# Mutating a minibinder against ribosomal lysine N-methyltransferase 5

This site on ribosomal lysine N-methyltransferase 5, from Saccharomycetaceae, posed a mixed chemical problem. Its largely helical surface carries aromatic and aliphatic side chains among many acidic ones, so a binder must cover nonpolar patches while leaving carboxylates either solvated or paired.

Target sequence: MVFHLKPFDVDNIHEHIFDRYTLLESLADGLSQDLGIHQRDEIVQVDIEPPITTKVKGKRKASKGLQPYNFTIRQSIAGLNSSSNANSTTGYVLWSTTPTFARWLLYDGNALPLREEDTDTSIPAIFSGSKSTAVVELGSGISGILPIVLGDQVDHYVCTDQKGILSKLKYNIEENLLQFNRRRCISEFLQIEPPSNEDQQRRNTRLEIMELDWEKFNGPTAQTHLTRISEECSTVHIVAMDVIYNDFLIDPFLKTLNHLRNYYLNEGLITHCIVGIHLRAQDVVEAFLERAILEYNLPICSVEDPFLEKTRVSLYYI

Starting 63-residue minibinder: MSEEERRLEELMEEAREAAENGASPERMRRLIRKIMKQARKTGQIKRASENLREVFSRYFRKR

Backbone model:
């Protein structure tokens, strides 16, 4: 693990929040109201590209061998505009946290060479040393960015959201499957073209979409896509980007996260969680951290990184 | 009101005043630490947290 992690306890939550909002104030846009919506068009182009490298010997490795990812995403602005406070409808648009997290993970010093000799390829540091890896995404939304970016790096990826999101998510993943190029994608739910000869040489990733309602979730044992991970993988990452933006979501989310984490830990898997929060109102972030620590006893850390300090995204690691 | 509870009230009022006056980040950070340390002694973490939410709202709006 090469992440820079700072552990929390209840005594330093408020100092952390103060420091993060002080950093936001120092940025060019300051503390202006930013809801985190990436773009308001019905069809958006999202480019996840390596930073432009300058010729500086010994300071920074070029992003050689990492493919950029370019997405065309259909979203539902009408769903957002008709709901001023509906928790279940925010997944109809792309939030900026997801592309920010993807760029950080792939390009901003968190990618490692697969081997010392293999300078043309790299893996995100989150997966270093892992033998067989799964991701379970909570609150995937409609975009399909992380399933493709991270699915191209792992053995299993399970997208989850409420029922009303799943068909649009499926559509966007299928429309962008050409971006999936390191692994061969297999799926029960996605329409996948028959493999080419080159595709048959690639290691598989199973990419699946399933309904998961946090209010009704009672553990993973009845969910084949979730129990398959415990049978076939040694490591699981539970990933959630911009799913906590009001107080009502905190307890259902943490209950669900805790059930999944405990299940995989009891099954003997290396289990970690990554939660990205777009910094809006500080009281929601505070309440999330307090409940995670005090009510769920989660060993939560903040991810400290100079790139993230220049964004409205805070990442937390369990 | 006990001495320890009165000390917490004084710190919370000092933090509200410092926020109104746009105190340096370093002074604010110091006050935050003192408040949470004192609140832990008196079992008033929730009350101190609520006060700091108001303090932060004032501090960042003025800036």
């Amino acid at each position: 693990m090469v992440f820079h992690l700072k552990p929390f306890d209840v005594d330093n939550i408020h100092e952390h929040i103060f420091d993060r909002y002080t950093l936001l104030e120092s940025l060019a846009d300051g503390l202006s109201q930013d809801l985190g919506i990436h773009q308001r068009d019905e069809i958006v182009q999202v480019d996840i590209e390596p930073p432009i490298t300058t010729k500086v010997k010994g300071k920074r490795k070029a992003s050689k061998g990492l493919q950029p990812y370019n997405f065309t995403i259909r979203q539902s602005i009408a769903g957002l505009n008709s709901s001023s406070n509906a928790n279940s409808t925010t997944g109809y648009v792309l939030w900026s946290t997801t592309p920010t997290f993807a760029r950080w993970l792939l390009y901003d010093g968190n990618a490692l060479p697969l081997r010392e000799e293999d300078t043309d390829t790299s893996i995100p540091a989150i997966f270093s040393g892992s033998k067989s890896t799964a991701v379970v995404e909570l609150g995937s939304g409609i975009s399909g960015i992380l399933p493709i970016v991270l699915g191209d790096q792992v053995d299993h990826y399970v997208c989850t959201d409420q029922k009303g999101i799943l068909s649009k998510l499926k559509y966007n993943i299928e429309e962008n499957l050409l971006q999936f190029n390191r692994r061969r994608c297999i799926s029960e739910f996605l329409q996948i073209e028959p493999p080419s000869n080159e595709d048959q040489q690639r290691r598989n990733t199973r990419l699946e979409i399933m309904e998961l309602d946090w209010e009704k979730f009672n553990g993973p044992t009845a969910q084949t896509h979730l129990t398959r991970i415990s049978e076939e993988c040694s490591t699981v990452h539970i990933v959630a980007m911009d799913v906590i933006y009001n107080d009502f979501l905190i307890d259902p989310f943490l209950k669900t996260l805790n059930h999944l984490r405990n299940y995989y830990l009891n099954e003997g898997l290396i289990t970690h969680c990554i939660v990205g929060i777009h910094l809006r109102a500080q009281d929601v972030v505070e309440a999330f951290l307090e409940r995670a620590i005090l009510e769920y006893n989660l060993p939560i850390c903040s991810v400290e990184d100079p790139f993230l300090e220049k964004t409205r995204v805070s990442l937390y690691y369990i | 009101m006990s001495e320890e509870e009165r000390r917490l009230e004084e710190l919370m009022e000092e933090a509200r005043e410092a926020a109104e006056n746009g105190a340096s980040p370093e002074r604010m950070r110091r006050l935050i630490r003192k408040i949470m340390k004192q609140a832990r002694k008196t079992g008033q973490i929730k009350r101190a947290s609520e006060n700091l939410r108001e303090v932060f709202s004032r501090y960042f709006r003025k800036r």

All structures were model-generated, and their binding outcomes were computed rather than measured.

## 1. F60Y

Modeling suggested that, upon F60Y, the binder lost affinity for the target. Late in binder helix 3, F60 had rested against target F18, Y21, T22 and L31. Tyrosine hydrogen-bonded to the target's F18 backbone and reached E25, but gave up packing with F18 and L31. Binder F56 also lost target H14 and I17, suggesting that accommodating the hydroxyl disturbed nearby packing. The starting design remained the running best.

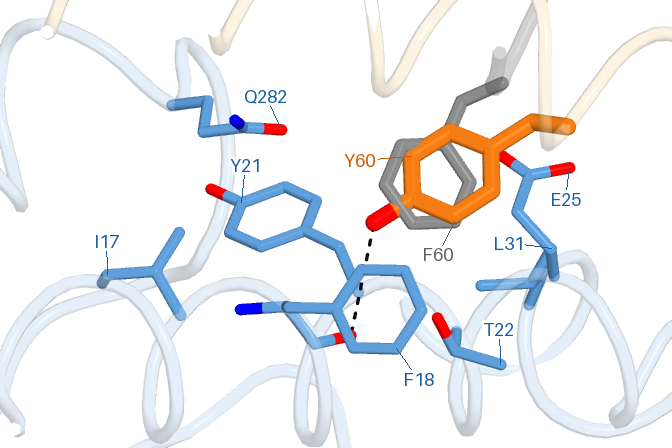
F60Y is shown with the old side chain gray, the new one orange, and target residues including F18, Y21, T22 and L31 blue. The close-ups each come from a single predicted structure, whose polar contacts are dashed; some don't hold up in repeat predictions, and the text doesn't count them.

## 2. I45Y

The predicted binding outcome for I45Y, relative to the running best, was a gain. In binder helix 3, isoleucine had only grazed target V10. Tyrosine lay against target V10, H14, E290 and L294 and hydrogen-bonded to E290. Its longer reach probably filled unused space between two target segments. I45Y was carried forward.

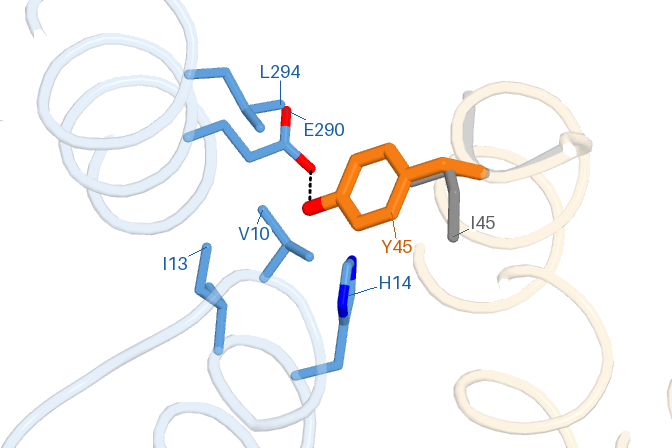
I45Y is shown with target V10, H14, E290 and L294.

## 3. S49T

In the S49T variant, the binder's modeled hold on the target was weaker. Serine in helix 3 had hydrogen-bonded to target H14, E286 and E290, whereas threonine merely touched H14. Binder Y45 also lost target H14 and L294. The added methyl may have turned the hydroxyl away from its partners, and serine was retained.

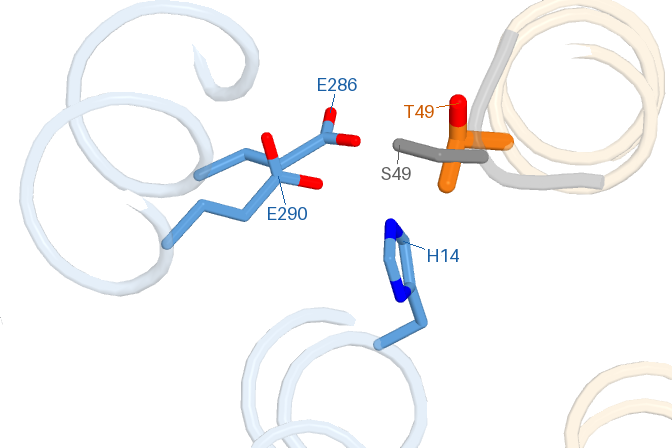
S49T is shown with target H14, E286 and E290.

## 4. I32V/R40K/F56I/Y59Q

Had I32V/R40K/F56I/Y59Q gone ahead, the running best was predicted to be much the better binder. In helix 2, V32 kept target H14 but lost E15 and F18, while K40 preserved the salt bridge to target D11. In helix 3, I56 lost target I17 and F18 and gained Q282, and Q59 still met target F18. Thinner coverage of that ring was a plausible cause, although no mutation was isolated. None was kept.

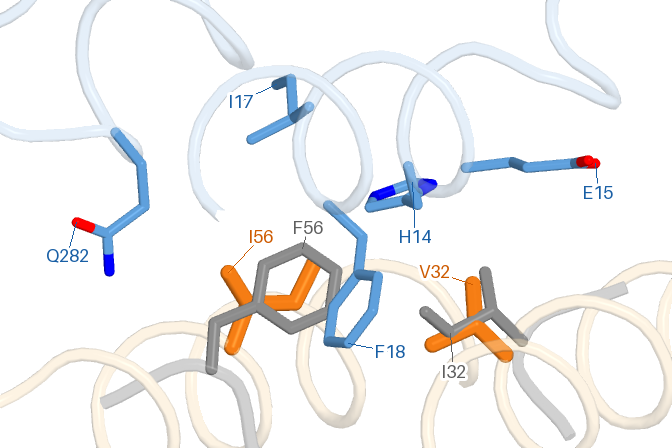
F56I and I32V are shown with target H14, E15, I17 and F18.

## 5. P25Y/Y45L/S49Q/F60V

Modeling suggested that P25Y/Y45L/S49Q/F60V cost the binder much of its affinity. The variant could not be placed reliably, so its contacts were unknown. It replaced a helix 2 proline beside target F18 and T22, along with the rings of binder Y45 and F60 and the hydrogen-bonding S49. Blame could not be divided, and the set was dropped.

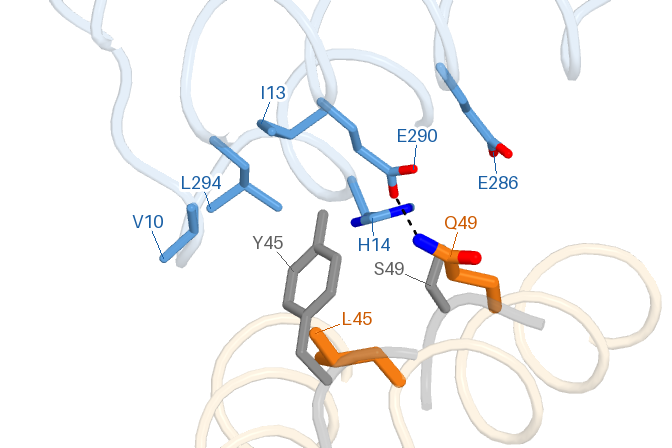
S49Q and Y45L are shown with target V10, H14, E286 and E290.

## 6. F56M

Against the running best, the computed binding outcome for F56M was a wash. Methionine in helix 3 kept target H14 and F18 but lost I17, while binder R29 gained target F18. A flexible nonpolar chain apparently could stand in for the ring, though F56 stayed.

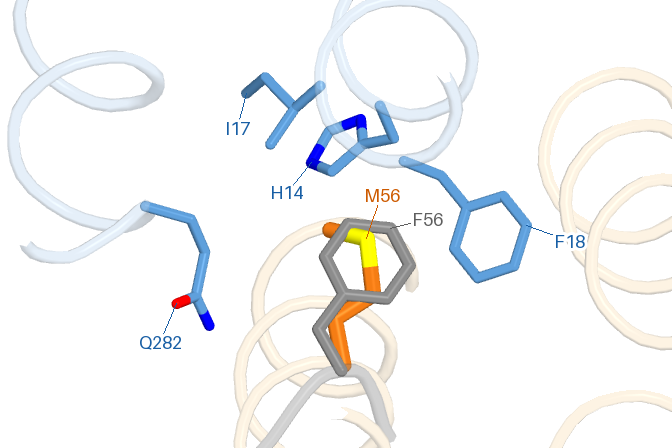
F56M is shown with target H14, I17 and F18.

## 7. I32M/L52M/F56I/Y59W

In the I32M/L52M/F56I/Y59W variant, the predicted hold was far weaker. Binder M52 and W59 kept their respective target partners, H14 and F18. However, M32 lost target E15, I56 lost target H14 and I17, and binder Y45 slipped off target H14. F56I had now appeared in two heavy losses, hinting that a β-branched residue suited this helical position poorly, but it was never tested alone. The running best stood.

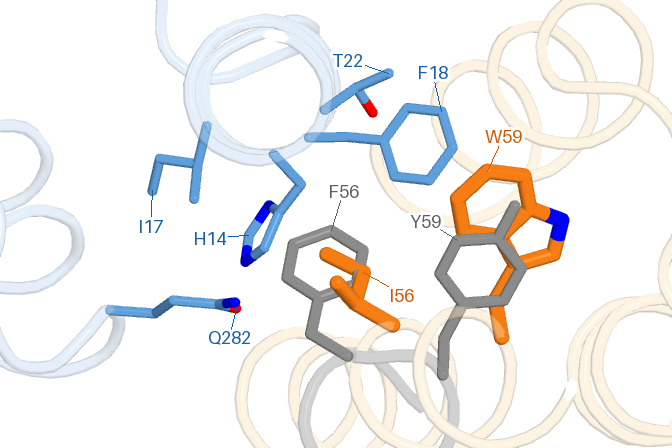
F56I and Y59W are shown with target H14, I17 and F18.

## 8. L52F

With L52F in place, the running best was expected to be outperformed. Leucine in helix 3 had touched only target H14, while phenylalanine spanned H14, I17 and F18. Binder F56 also gained target Y21. Fuller coverage of this target helix seemed to outweigh some lost helix 2 contacts. L52F joined I45Y.

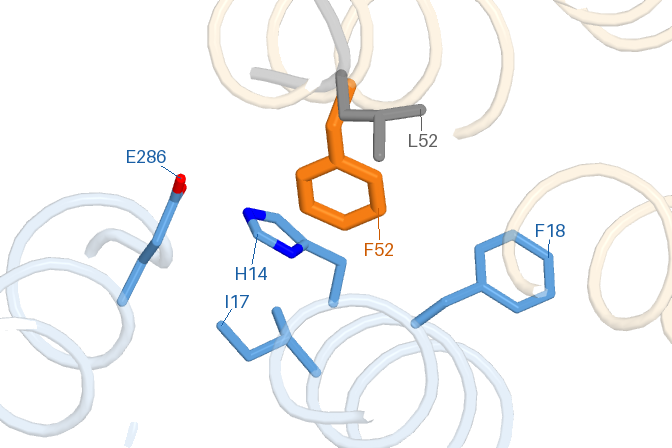
L52F is shown with target H14, I17, F18 and E286.

## 9. R40H/A48G/Y59W/R61A

Modeling suggested that, upon R40H/A48G/Y59W/R61A, the binder gained affinity. H40 traded the salt bridge with target D11 for a hydrogen bond and touched target V10. W59 stayed on target F18, and helix 3 positions 48 and 61 had no lasting target contact before or after.

Elsewhere, binder K37 reached target D11, Y45 moved its hydrogen bond from target E290 to the V10 backbone, and F52 lost target F18. A better fit along the target's V10–D11 loop was possible, but no single mutation could be credited. All four were carried forward.

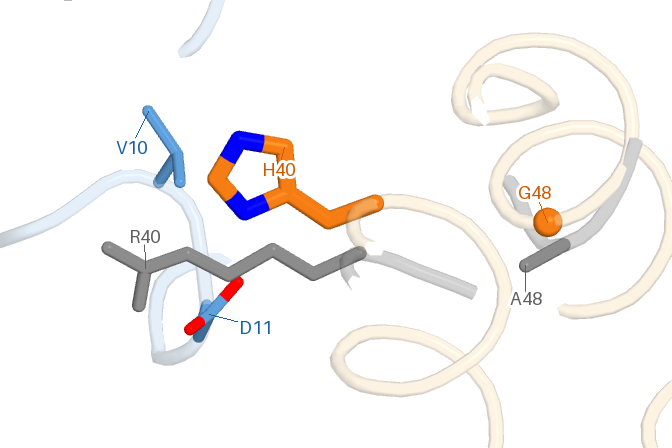
R40H and A48G are shown with target V10 and D11.

## 10. F52L

The predicted binding outcome for F52L, compared with the running best, was a loss. Phenylalanine had been contacting target H14, I17 and E286, and leucine kept only H14. Binder Y45 and F56 lost packing as well. This reversal supported the value of the larger ring, and F52 was retained.

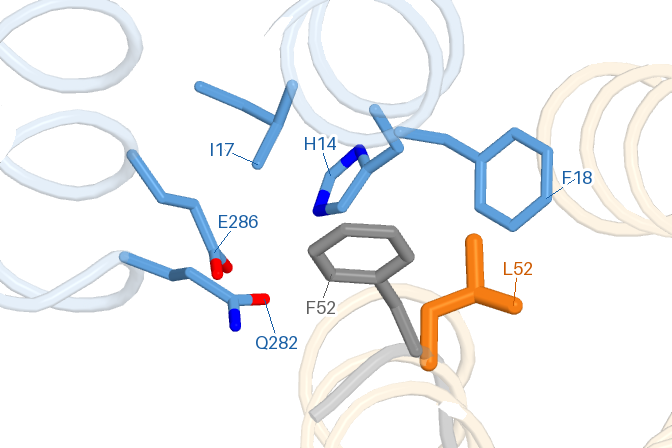
F52L is shown with target H14, I17 and E286.

## 11. S49Q

In the S49Q variant, the modeled hold was essentially unchanged. Glutamine lost the hydrogen bond to target H14 but kept the one to E290, and binder R53 gained a salt bridge to target E290. These changes may have offset each other. S49 stayed.

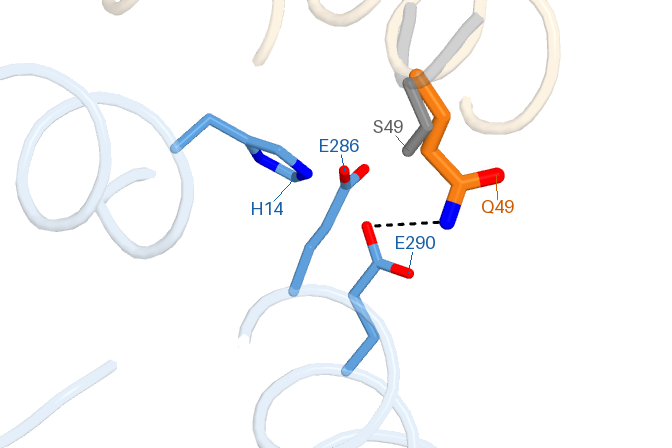
S49Q is shown with target H14, E286 and E290.

## 12. N21A/H40R/K46A/S57R

Had N21A/H40R/K46A/S57R gone ahead, the running best was expected to be roughly matched. Binder position 21 in helix 1 and positions 46 and 57 in helix 3 made no persistent target contact in either form. R40 kept target V10 and restored the D11 salt bridge, suggesting that histidine was not essential. The set was not adopted.

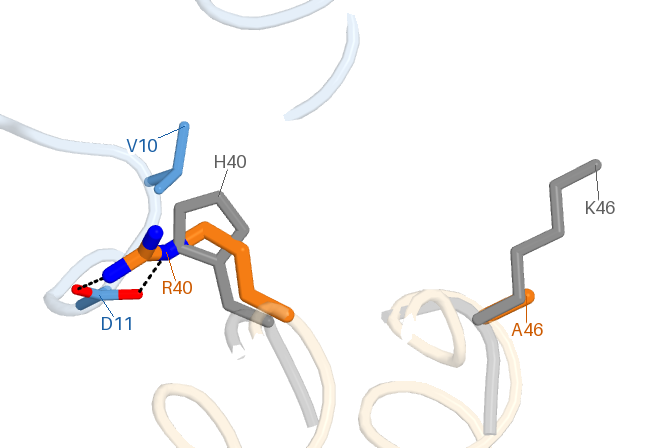
H40R and K46A are shown with target V10 and D11.

## 13. W59F

Modeling suggested that, upon W59F, the binder retained about the same affinity. Either ring leaned on target F18, so tryptophan's extra bulk appeared to add little. W59 remained.

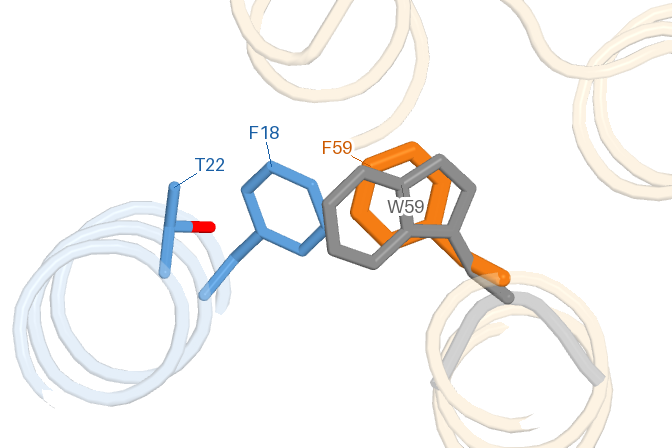
W59F is shown with target F18 and T22.

## 14. R53G

The computed binding outcome for R53G was a large loss against the running best. Arginine in helix 3 had lain against target E286 and formed a salt bridge with it. The variant had no dependable bound arrangement. Glycine removed the charge pair and may also have loosened the helix, effects this variant could not separate. R53 was kept.

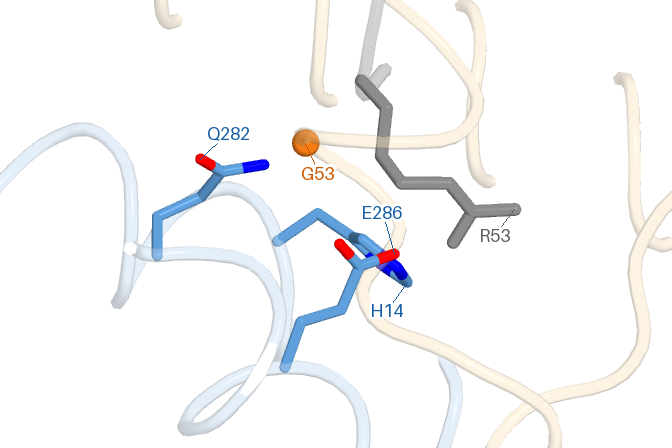
R53G, overlaid on the earlier design's pose, is shown with target H14, Q282 and E286.

## 15. R63I

In the R63I variant, the predicted hold was about the same. The binder's terminal arginine had contacted target E25, which isoleucine scarcely reached. That peripheral contact seemed to matter little, and R63 stayed.

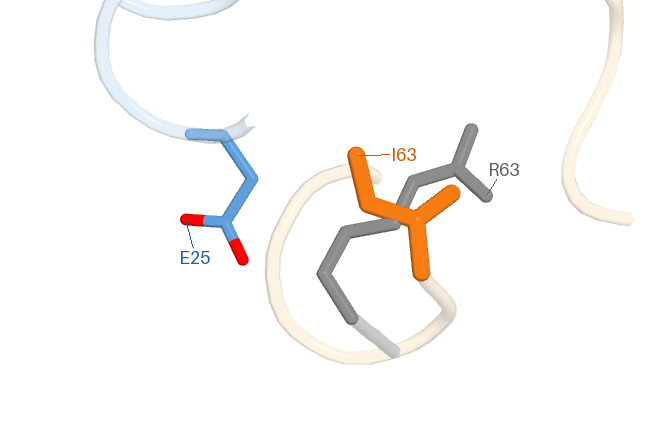
R63I is shown with target E25.

## 16. M28F/Y45V/R53S/F56Y

Set against M28F/Y45V/R53S/F56Y, the running best was predicted to bind far better. The variant's placement was too uncertain to assign contacts. Losing binder Y45's reach and R53's charge could explain this, but enlarging M28 in helix 2, beside target F18, or adding a hydroxyl to binder F56 might also have contributed. The set was discarded.

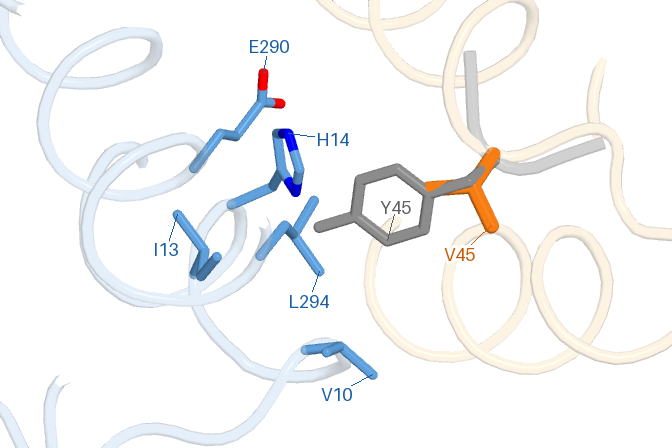
Y45V, overlaid on the earlier design's pose, is shown with target V10, H14, E290 and L294.

## 17. H40Q/F52S/F56N/R63Y

Modeling suggested that, upon H40Q/F52S/F56N/R63Y, affinity fell sharply. No trustworthy complex emerged. Small polar residues replaced binder F52, which had covered target H14, I17 and E286, and binder F56, which had met target Y21 and Q282. Lost nonpolar surface was a likely cause, though inseparable from the other mutations. The running best stood.

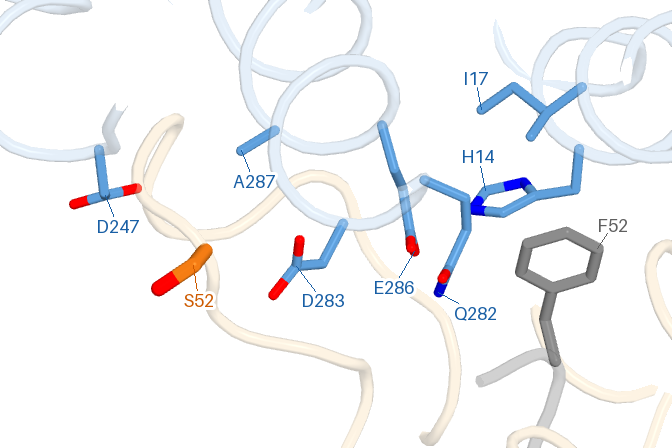
F52S, overlaid on the earlier design's pose, is shown with target H14, I17, Q282 and E286.

## The best design and what the target favored

Variant 9 was the overall best. It carried I45Y, L52F and R40H/A48G/Y59W/R61A, had a confidently modeled interface, and was predicted to bind far better than the start.

Final sequence: MSEEERRLEELMEEAREAAENGASPERMRRLIRKIMKQAHKTGQYKRGSENFREVFSRWFAKR

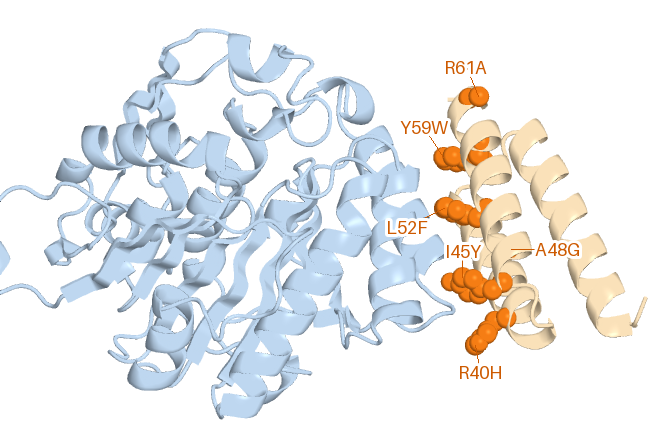
The final complex is shown with the target pale blue, the binder pale orange, and side chains that differ from the start as orange spheres.

The predictions favored aromatic coverage from binder helix 3: tyrosine at 45 bridging target V10, H14, E290 and L294, phenylalanine at 52 over target H14 and I17, and phenylalanine at 60 against target F18, Y21 and T22. Binder position 56 accepted phenylalanine or methionine, and 59 tryptophan or phenylalanine.

Facing the acidic residues, they favored arginine at binder position 53 for target E286, and serine or glutamine at 49 to hydrogen-bond with target E290. Histidine or arginine at 40 appeared to suit target D11, while position 63 was tolerant.

The predictions argued against threonine at 49, leucine at 52, glycine at 53 and tyrosine at 60. They also disfavored combinations that replaced interface rings with smaller branched or polar side chains.